# Fitting a minibinder to a Streptomyces Fic toxin

The surface covered by the binder ran across several helices and their adjoining loops on the toxin component of a Streptomyces Fic family toxin-antitoxin system. A largely nonpolar helix face formed its middle. An arginine and a glutamine lay on one flank, while a loop with exposed backbone led into another helix on the other.

Target sequence: MQLTIDRAWLLEIIEQRLQDRPDVVDWGATAAAVARHKDSVFDQVVYPEPHHRAAALLQSLLRIPALSHSNELFALSVAYGFLNMCGLTVSAKAEEVGDLVEATLAGTLDVRQIAEHFRNWTR

Starting binder, 67 residues: SRSVVKRLAKQLYSYFLGEDPEEALEVIARPDVDFGAALNIIVDGLMEGKSRSEVAELLKAFVERNR

Computed backbone of the complex, before any changes:
């Protein structure tokens, strides 16, 4: 059984954990991230590995901002939270995280490349 | 990039501590600081149902350990 998250979990992060409780300005963005990370085609999961599912969540929430503010922290919290739910512990230096976020926002990384960074950062 | 790192560090610090002390931001933004450990404190707090103030105490300790 593969672990996935739902929109209720994203709302929990927004409502309980983000300072100044940002408004959701694009509800479609939250739905898109949830749908993408658990997507399947012909009964085959598109992102079978947890690192790929976390990467799909990160990319979706960075490139399609859902919140009035704190979208970068939100996207990272969701991706790291997902990896932790899968039993993986993330360790990465600030510069590495910043480079990943910057490249993702710039559109220069696909899900596979983001997932490779997460593989290198997790145990 | 350093500017993205500083923005993330400021968001992280302001998120839990409600203040913007430049000295703590300097610590968090260093390229040798394990930013993933700081985000794991947030995530573990979420998974365990810790209050915002409980997570804030852990993040303060993280900043102090990295001074």
């Amino acid at each position: 059984m593969q672990l996935t998250i739902d929109r209720a979990w994203l709302l929990e992060i927004i409502e309980q954990r983000l300072q100044d409780r940002p408004d959701v300005v694009d509800w479609g963005a939250t739905a898109a991230a949830v749908a993408r990370h658990k997507d399947s085609v012909f009964d085959q999961v598109v992102y079978p590995e947890p690192h790929h599912r976390a990467a799909a969540l990160l990319q979706s929430l960075l490139r399609i901002p859902a919140l009035s503010h704190s979208n970068e922290l939100f996207a990272l919290s969701v991706a790291y939270g997902f990896l932790n739910m899968c039993g993986l512990t993330v360790s990465a230096k600030a510069e590495e995280v910043g480079d990943l976020v910057e490249a993702t926002l710039a559109g220069t990384l696909d899900v596979r490349q983001i997932a490779e960074h997460f593989r290198n950062w997790t145990r | 990039s350093r500017s993205v790192v500083k923005r993330l560090a400021k968001q992280l610090y302001s998120y839990f501590l409600g203040e913007d002390p430049e000295e703590a931001l300097e610590v968090i933004a260093r390229p040798d600081v394990d930013f993933g450990a700081a985000l794991n404190i947030i995530v573990d707090g979420l998974m365990e149902g810790k209050s915002r103030s409980e997570v804030a105490e852990l993040l303060k300790a993280f900043v102090e350990r990295n001074r």

Every effect described here rests on a computed assessment of a predicted interface, so neither structures nor outcomes were measured. Each variant was made from the current lead, the best design up to that point, and compared with it. Target residues are always labelled as such, and all others belong to the binder.

## Helix 1 and the loop before helix 3

The edit Y15F, in the binder's first helix, produced a large predicted gain. Y15 had hydrogen-bonded to the backbone of target R17, rested against target R17, L18 and Q19, and bonded to that glutamine through its own backbone. F15 kept only the packing against target R17, while I42 gained packing and a backbone hydrogen bond with the same arginine. Removing the hydroxyl may have let this flank settle differently in this particular sequence. The variant became the current lead.

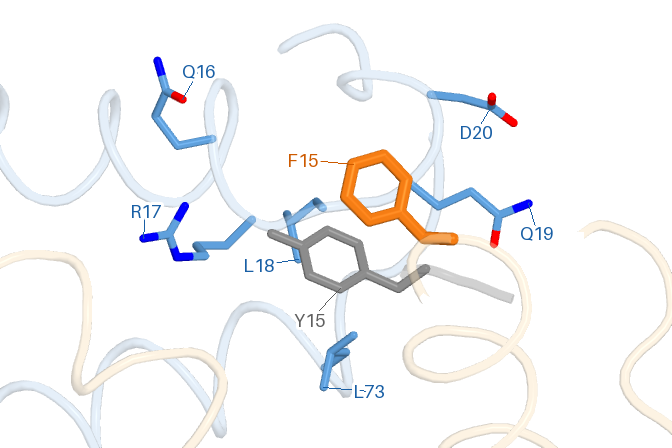
Y15F is shown near target Q16, R17, L18, Q19, D20 and L73, with the old side chain gray, the new one orange and target residues blue. Here and below, any dashes link polar atoms that lie close in one sampled model; the discussion ignores those that don't recur across predictions.

With K10R, also in helix 1, predicted binding was weaker. K10 had only grazed target Q19, and R10 found no lasting partner. Farther away, P31 lost its backbone hydrogen bond to target E95. Both side chains are positively charged, and the local contacts did little to explain the loss. Lysine was retained.

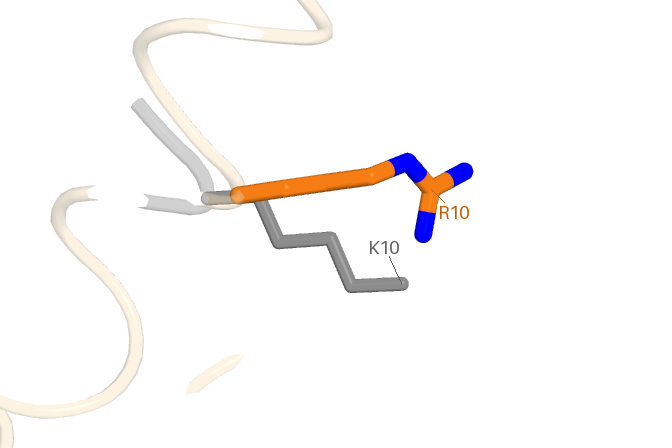
K10R is shown with no target residue near enough to be drawn.

V33D, in the loop before helix 3, was predicted to be strongly deleterious. V33 had formed a backbone-to-backbone hydrogen bond with target A94, whereas the variant could not be placed reliably on the target. Aspartate has the same backbone groups, so the likely trouble was its charged side chain, which may have unsettled the loop that presented them.

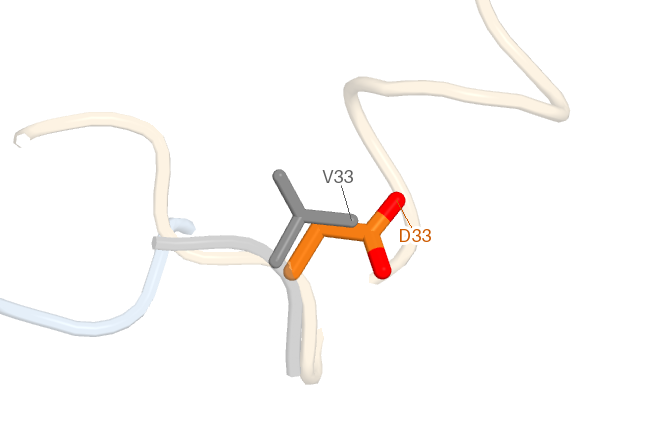
V33D is shown in close-up, without any target residue in drawing range.

The predicted effect of L8K, back in helix 1, was strongly negative. L8 had lain against target E72, L73 and L76 in the middle of the site, and with lysine no dependable binding arrangement emerged. Although lysine can pair with glutamate, the cost of burying a charge beside the target's leucines probably outweighed any such attraction.

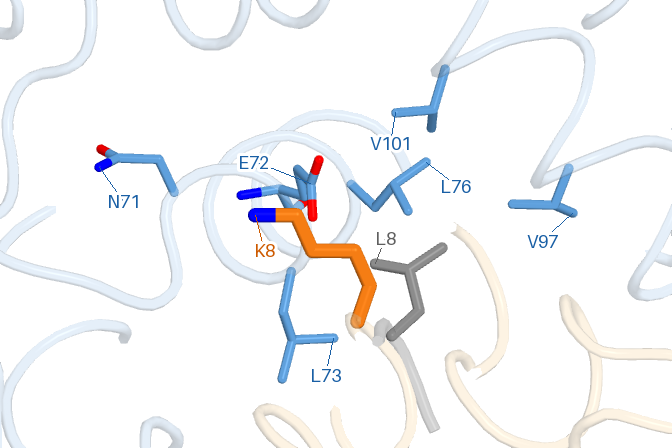
L8K is overlaid on the earlier design's pose, among target N71, E72, L73, L76, V97 and V101.

Combining R7A and L12I in helix 1 brought a large predicted loss. Alanine removed the salt bridge between R7 and target E72, and I12 only brushed target L73, against which L12 had packed. Contacts from P31 to target E95, L46 to target W9 and K50 to target R17 also disappeared. Either the missing charge pair or the poorer packing could have been responsible, since the edits were not tested separately.

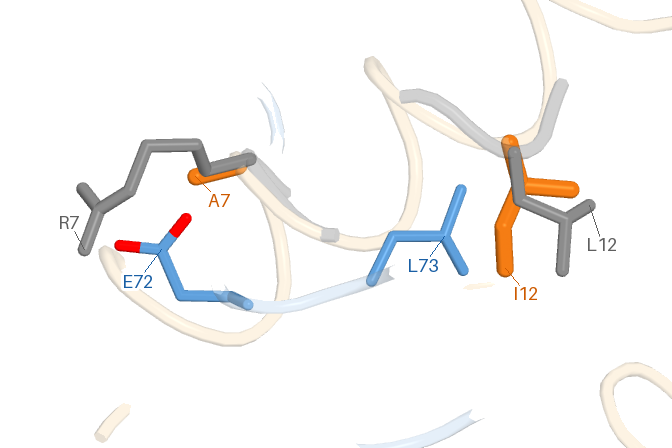
R7A and L12I are shown with target E72 and L73.

## Helix 3 and the loop after it

L46F, in the loop after helix 3, made predicted binding much weaker. Leucine had touched target W9, E12, I13 and R17, and phenylalanine kept all but the tryptophan. The backbone hydrogen bonds from P31 to target E95 and from K50 to target R17 were lost as well. A broad, rigid ring may have fitted this patch poorly enough to shift the binder. The current lead still carried Y15F alone.

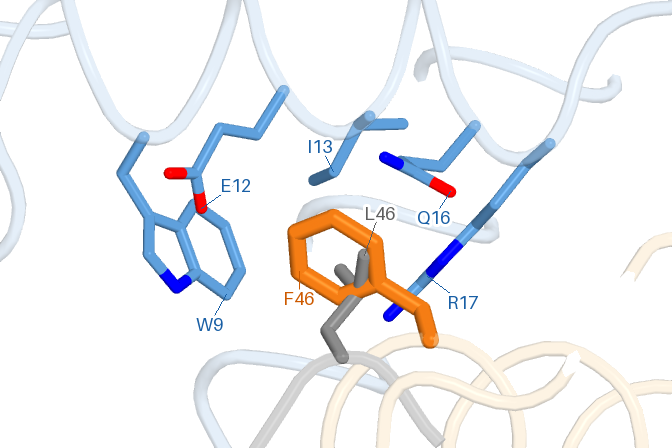
L46F is shown beside target W9, E12, I13, Q16 and R17.

For I42L, in helix 3, the predicted effect was positive. L42 preserved the packing and backbone hydrogen bond with target R17 and also reached target L73. D44 gained a backbone hydrogen bond to target R17, although S1, L46 and M47 lost packing against target E102, W9 and M85, respectively. Leucine branches farther from the backbone than isoleucine, which plausibly helped it span the flank and the central helix. I42L joined Y15F in the current lead.

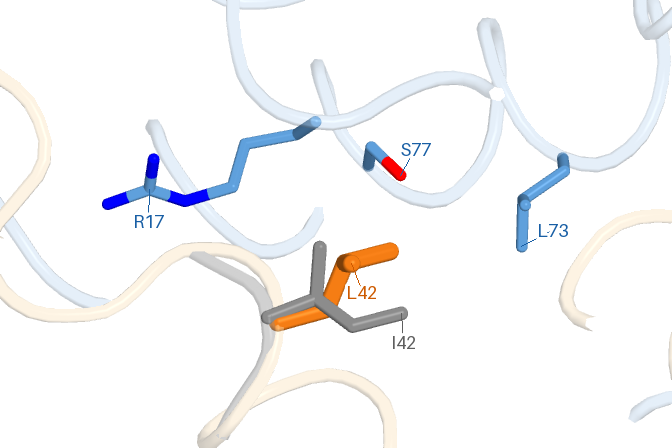
I42L is shown with target R17, L73 and S77.

Together, L39V in helix 3 and L46M in the following loop were predicted to be roughly neutral. V39 met target L76 and Y80 as leucine had. M46 stayed against target E12, I13 and R17 but let go of target Q16, and M47 parted from target W9. Most of the nonpolar packing survived, perhaps because methionine bends to fit its surroundings, though opposing effects could also have cancelled. Neither edit was carried forward.

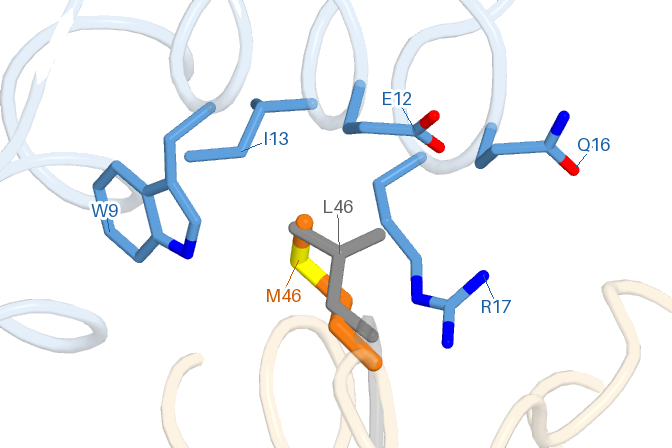
L46M is shown beside target W9, E12, I13, Q16 and R17.

## Helices 1 and 2

A large predicted loss followed L8F. The ring kept contact with target E72 and L76, left target L73, and reached target V97 and V101. Elsewhere, S14 gained packing against target Q19 and L46 against target W9. These additions did not make a better interface. Taken with L8K, the result suggested that position 8 depended on leucine's shape as well as its nonpolar character.

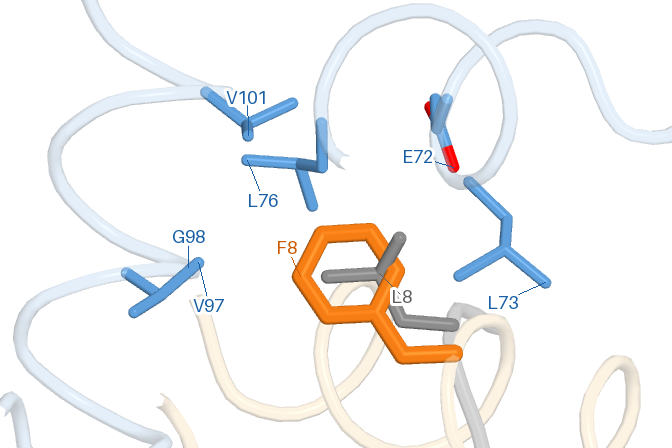
L8F is shown among target E72, L73, L76, V97, G98 and V101.

The pairing of F15Y in helix 1 with I28L in helix 2 was predicted to be beneficial. The restored tyrosine exchanged packing against target R17 for a hydrogen bond to its backbone, while L28, like I28, made only glancing contact with target A94. S14 gained packing against target Q19, and N40 against target V90.

Since Y15F had been favored earlier, the preference at position 15 may have changed once L42 was present, or L28 may have helped within the binder's own fold. No variant separated these possibilities. Both edits were kept, leaving the current lead with I28L and I42L relative to the start.

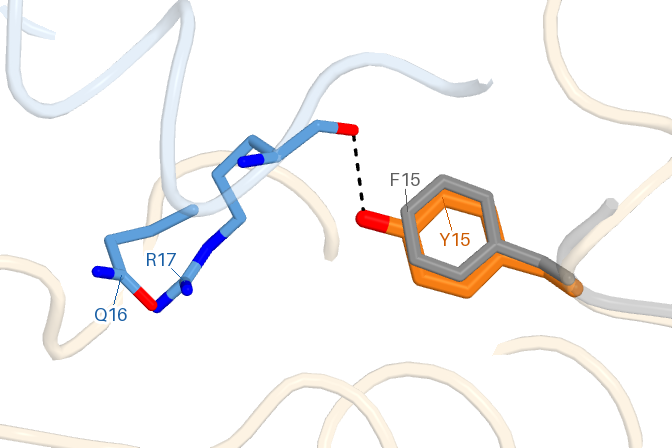
F15Y is shown with target Q16 and R17.

## The target's flanking loops

P31L, in the loop before helix 3, and L39I together had a strongly negative predicted effect. P31 had packed against target E95 and made backbone hydrogen bonds with target A94 and E95, but L31 held no consistent contact. I39 still touched target L76 and Y80. M47 gained contact with target M85, while K10, Y13 and S14 lost their backbone hydrogen bonds to target Q19. Proline restricts backbone motion, so its removal may have loosened the loop, but L39I could also have contributed.

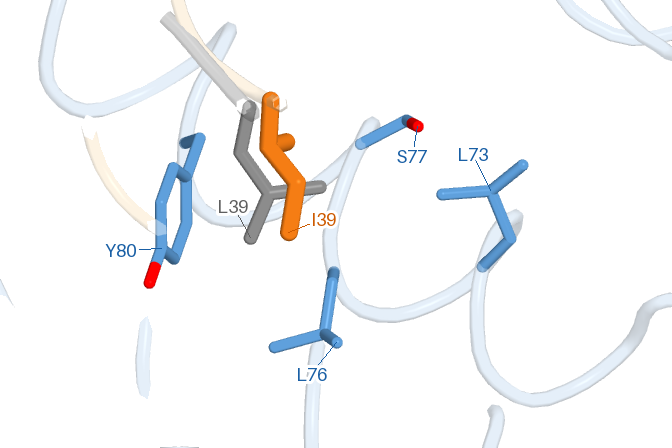
L39I is shown with target L73, L76, S77 and Y80.

Predicted binding was much weaker with D34V, in the same binder loop. D34 had packed against target S91 and hydrogen-bonded to it and to the backbone of target A92. Valine, whose side chain cannot form hydrogen bonds, merely skimmed target A92. Y15 gained packing against target R17, but L8 lost target L73, and K10 and Y13 lost their bonds to target Q19. The aspartate probably helped hold the binder in register with the target loop.

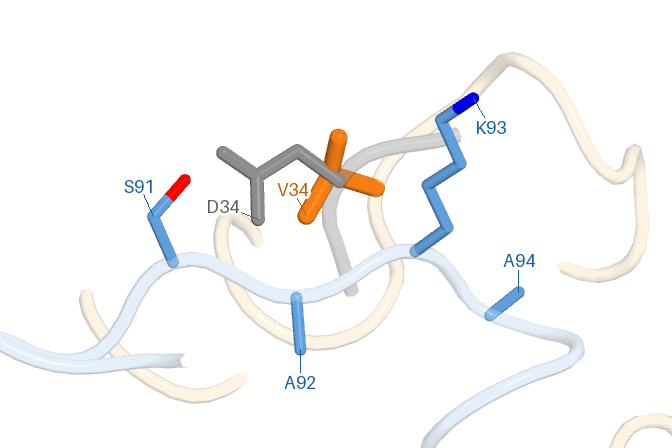
D34V is shown beside target S91, A92, K93 and A94.

S14A, in helix 1, also gave a large predicted loss. Serine had packed against target Q19 and hydrogen-bonded to it through both side chain and backbone, whereas alanine retained only the packing. D44 and V55 also lost contact with target R17. The small hydroxyl thus appeared to help secure this polar flank, and the current lead kept it.

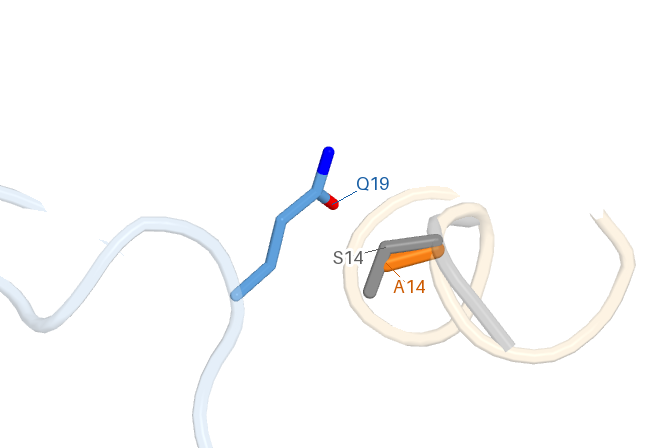
S14A is shown with target Q19.

## Helix 3 and its approach loop

G36I, near the start of helix 3, was predicted to be highly deleterious. Glycine had made a backbone-to-backbone hydrogen bond with target A92. Isoleucine lost that bond while pressing against target Y80, V90, S91, A92 and V97. N40 also lost its packing against target V90, and D44 its bond to target R17. The added bulk probably acted as a wedge where glycine had allowed the backbones to meet.

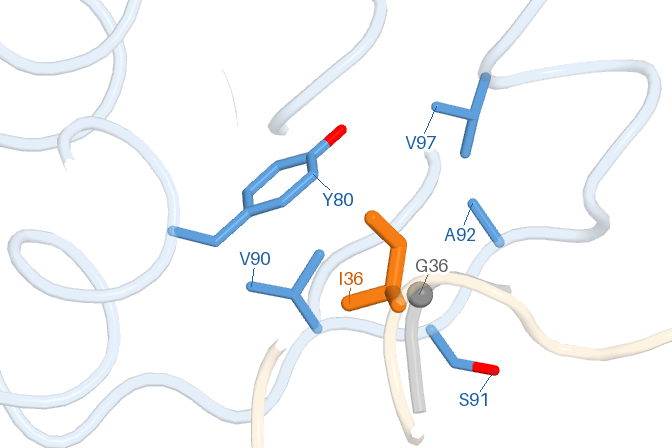
G36I is shown among target Y80, V90, S91, A92 and V97.

When D34M was combined with V43L in helix 3, predicted binding became far weaker. M34 lay against target S91, A92 and K93 without the aspartate's hydrogen bonds. L43 kept target S77 but traded target G81 for Y80. P31 lost its bond to target A94, L42 its packing against target L73, and D44 its bond to target R17. The result agreed with D34V in pointing to a need for polar bonding at position 34, although the share due to V43L remained unknown.

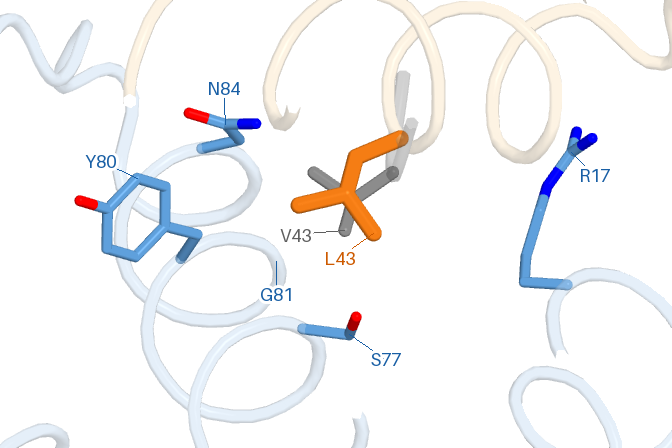
V43L is shown with target R17, S77, Y80, G81 and N84.

The variant carrying V33F and L39I showed a large predicted loss. F33 preserved the backbone hydrogen bond with target A94, and I39 touched target L73 in addition to L76 and Y80. Meanwhile, L8 lost target L73, and K10 and Y13 lost their bonds to target Q19, hinting that helix 1 had shifted. Contacts at the edited positions did not explain the outcome. Both variants containing L39I fared badly, but each included another edit.

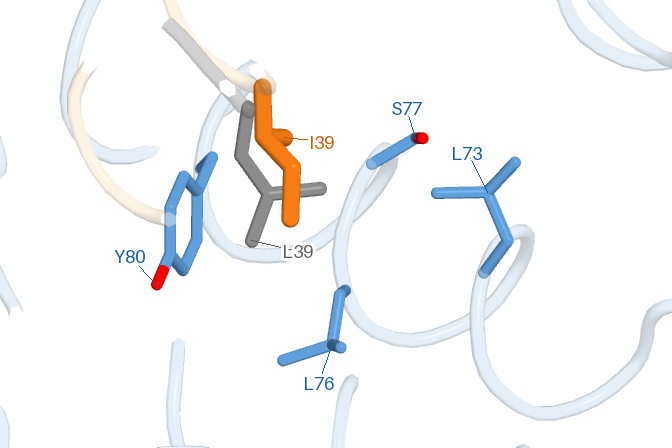
L39I is shown beside target L73, L76, S77 and Y80.

G36V had a negative predicted effect. Valine packed against target Y80, V90, S91 and A92 while keeping glycine's backbone hydrogen bond to target A92. As with G36I, N40 lost packing against target V90 and D44 lost its bond to target R17. The smaller side chain and surviving backbone bond may explain why the loss was milder than with isoleucine. Glycine stayed in the current lead.

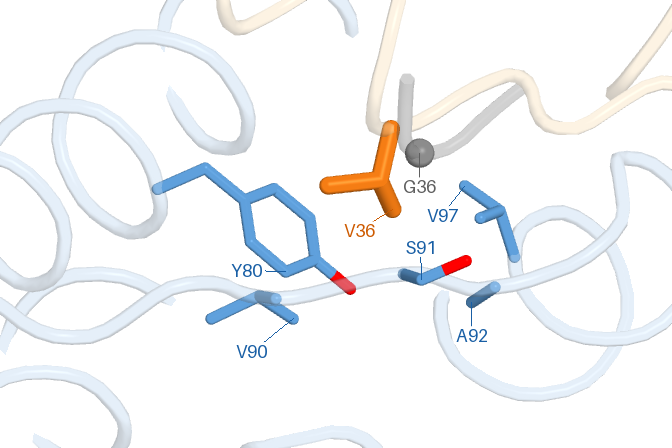
G36V is shown among target Y80, V90, S91, A92 and V97.

## The whole interface

The best design overall was the variant made by F15Y and I28L. Because position 15 had returned to tyrosine, it differed from the start only by I28L and I42L. Its interface was modelled with confidence, and its predicted binding was much stronger than that of the starting design.

Final sequence: SRSVVKRLAKQLYSYFLGEDPEEALEVLARPDVDFGAALNILVDGLMEGKSRSEVAELLKAFVERNR

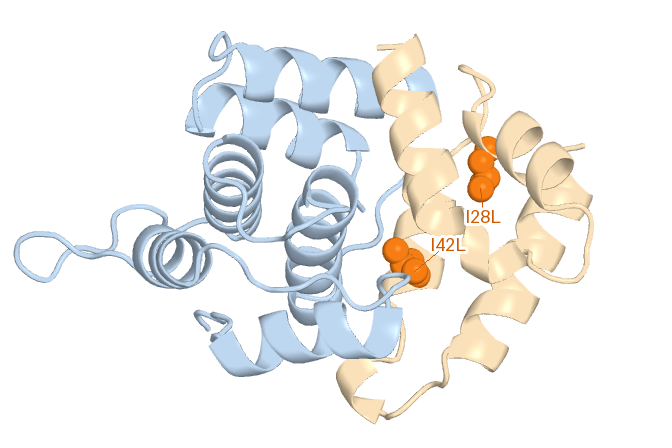
The final complex is shown with the target pale blue, the binder pale orange and the side chains changed by I28L and I42L as orange spheres.

In the middle of the site, the predictions favored nonpolar side chains of a particular shape: L8 against target L73 and L76, and L42 between target L73 and R17. Position 39 carried leucine against target L76 and Y80, and position 46 leucine beside target I13, with valine and methionine, respectively, tolerated as a pair. The choice between tyrosine and phenylalanine at position 15 remained unsettled, and L28 was favored only as part of a combined change.

On the flanks, the predictions favored hydrogen bonding and close backbone approach: S14 at target Q19, D34 at target S91 and A92, and glycine at position 36. They also supported keeping V33 and, less certainly because their edits came in pairs, R7, L12, P31 and V43. The changes to avoid, by these predictions, were lysine at position 8, aspartate at 33, arginine at 10, phenylalanine at 8 or 46, nonpolar replacements at 14 or 34, and added bulk at 36.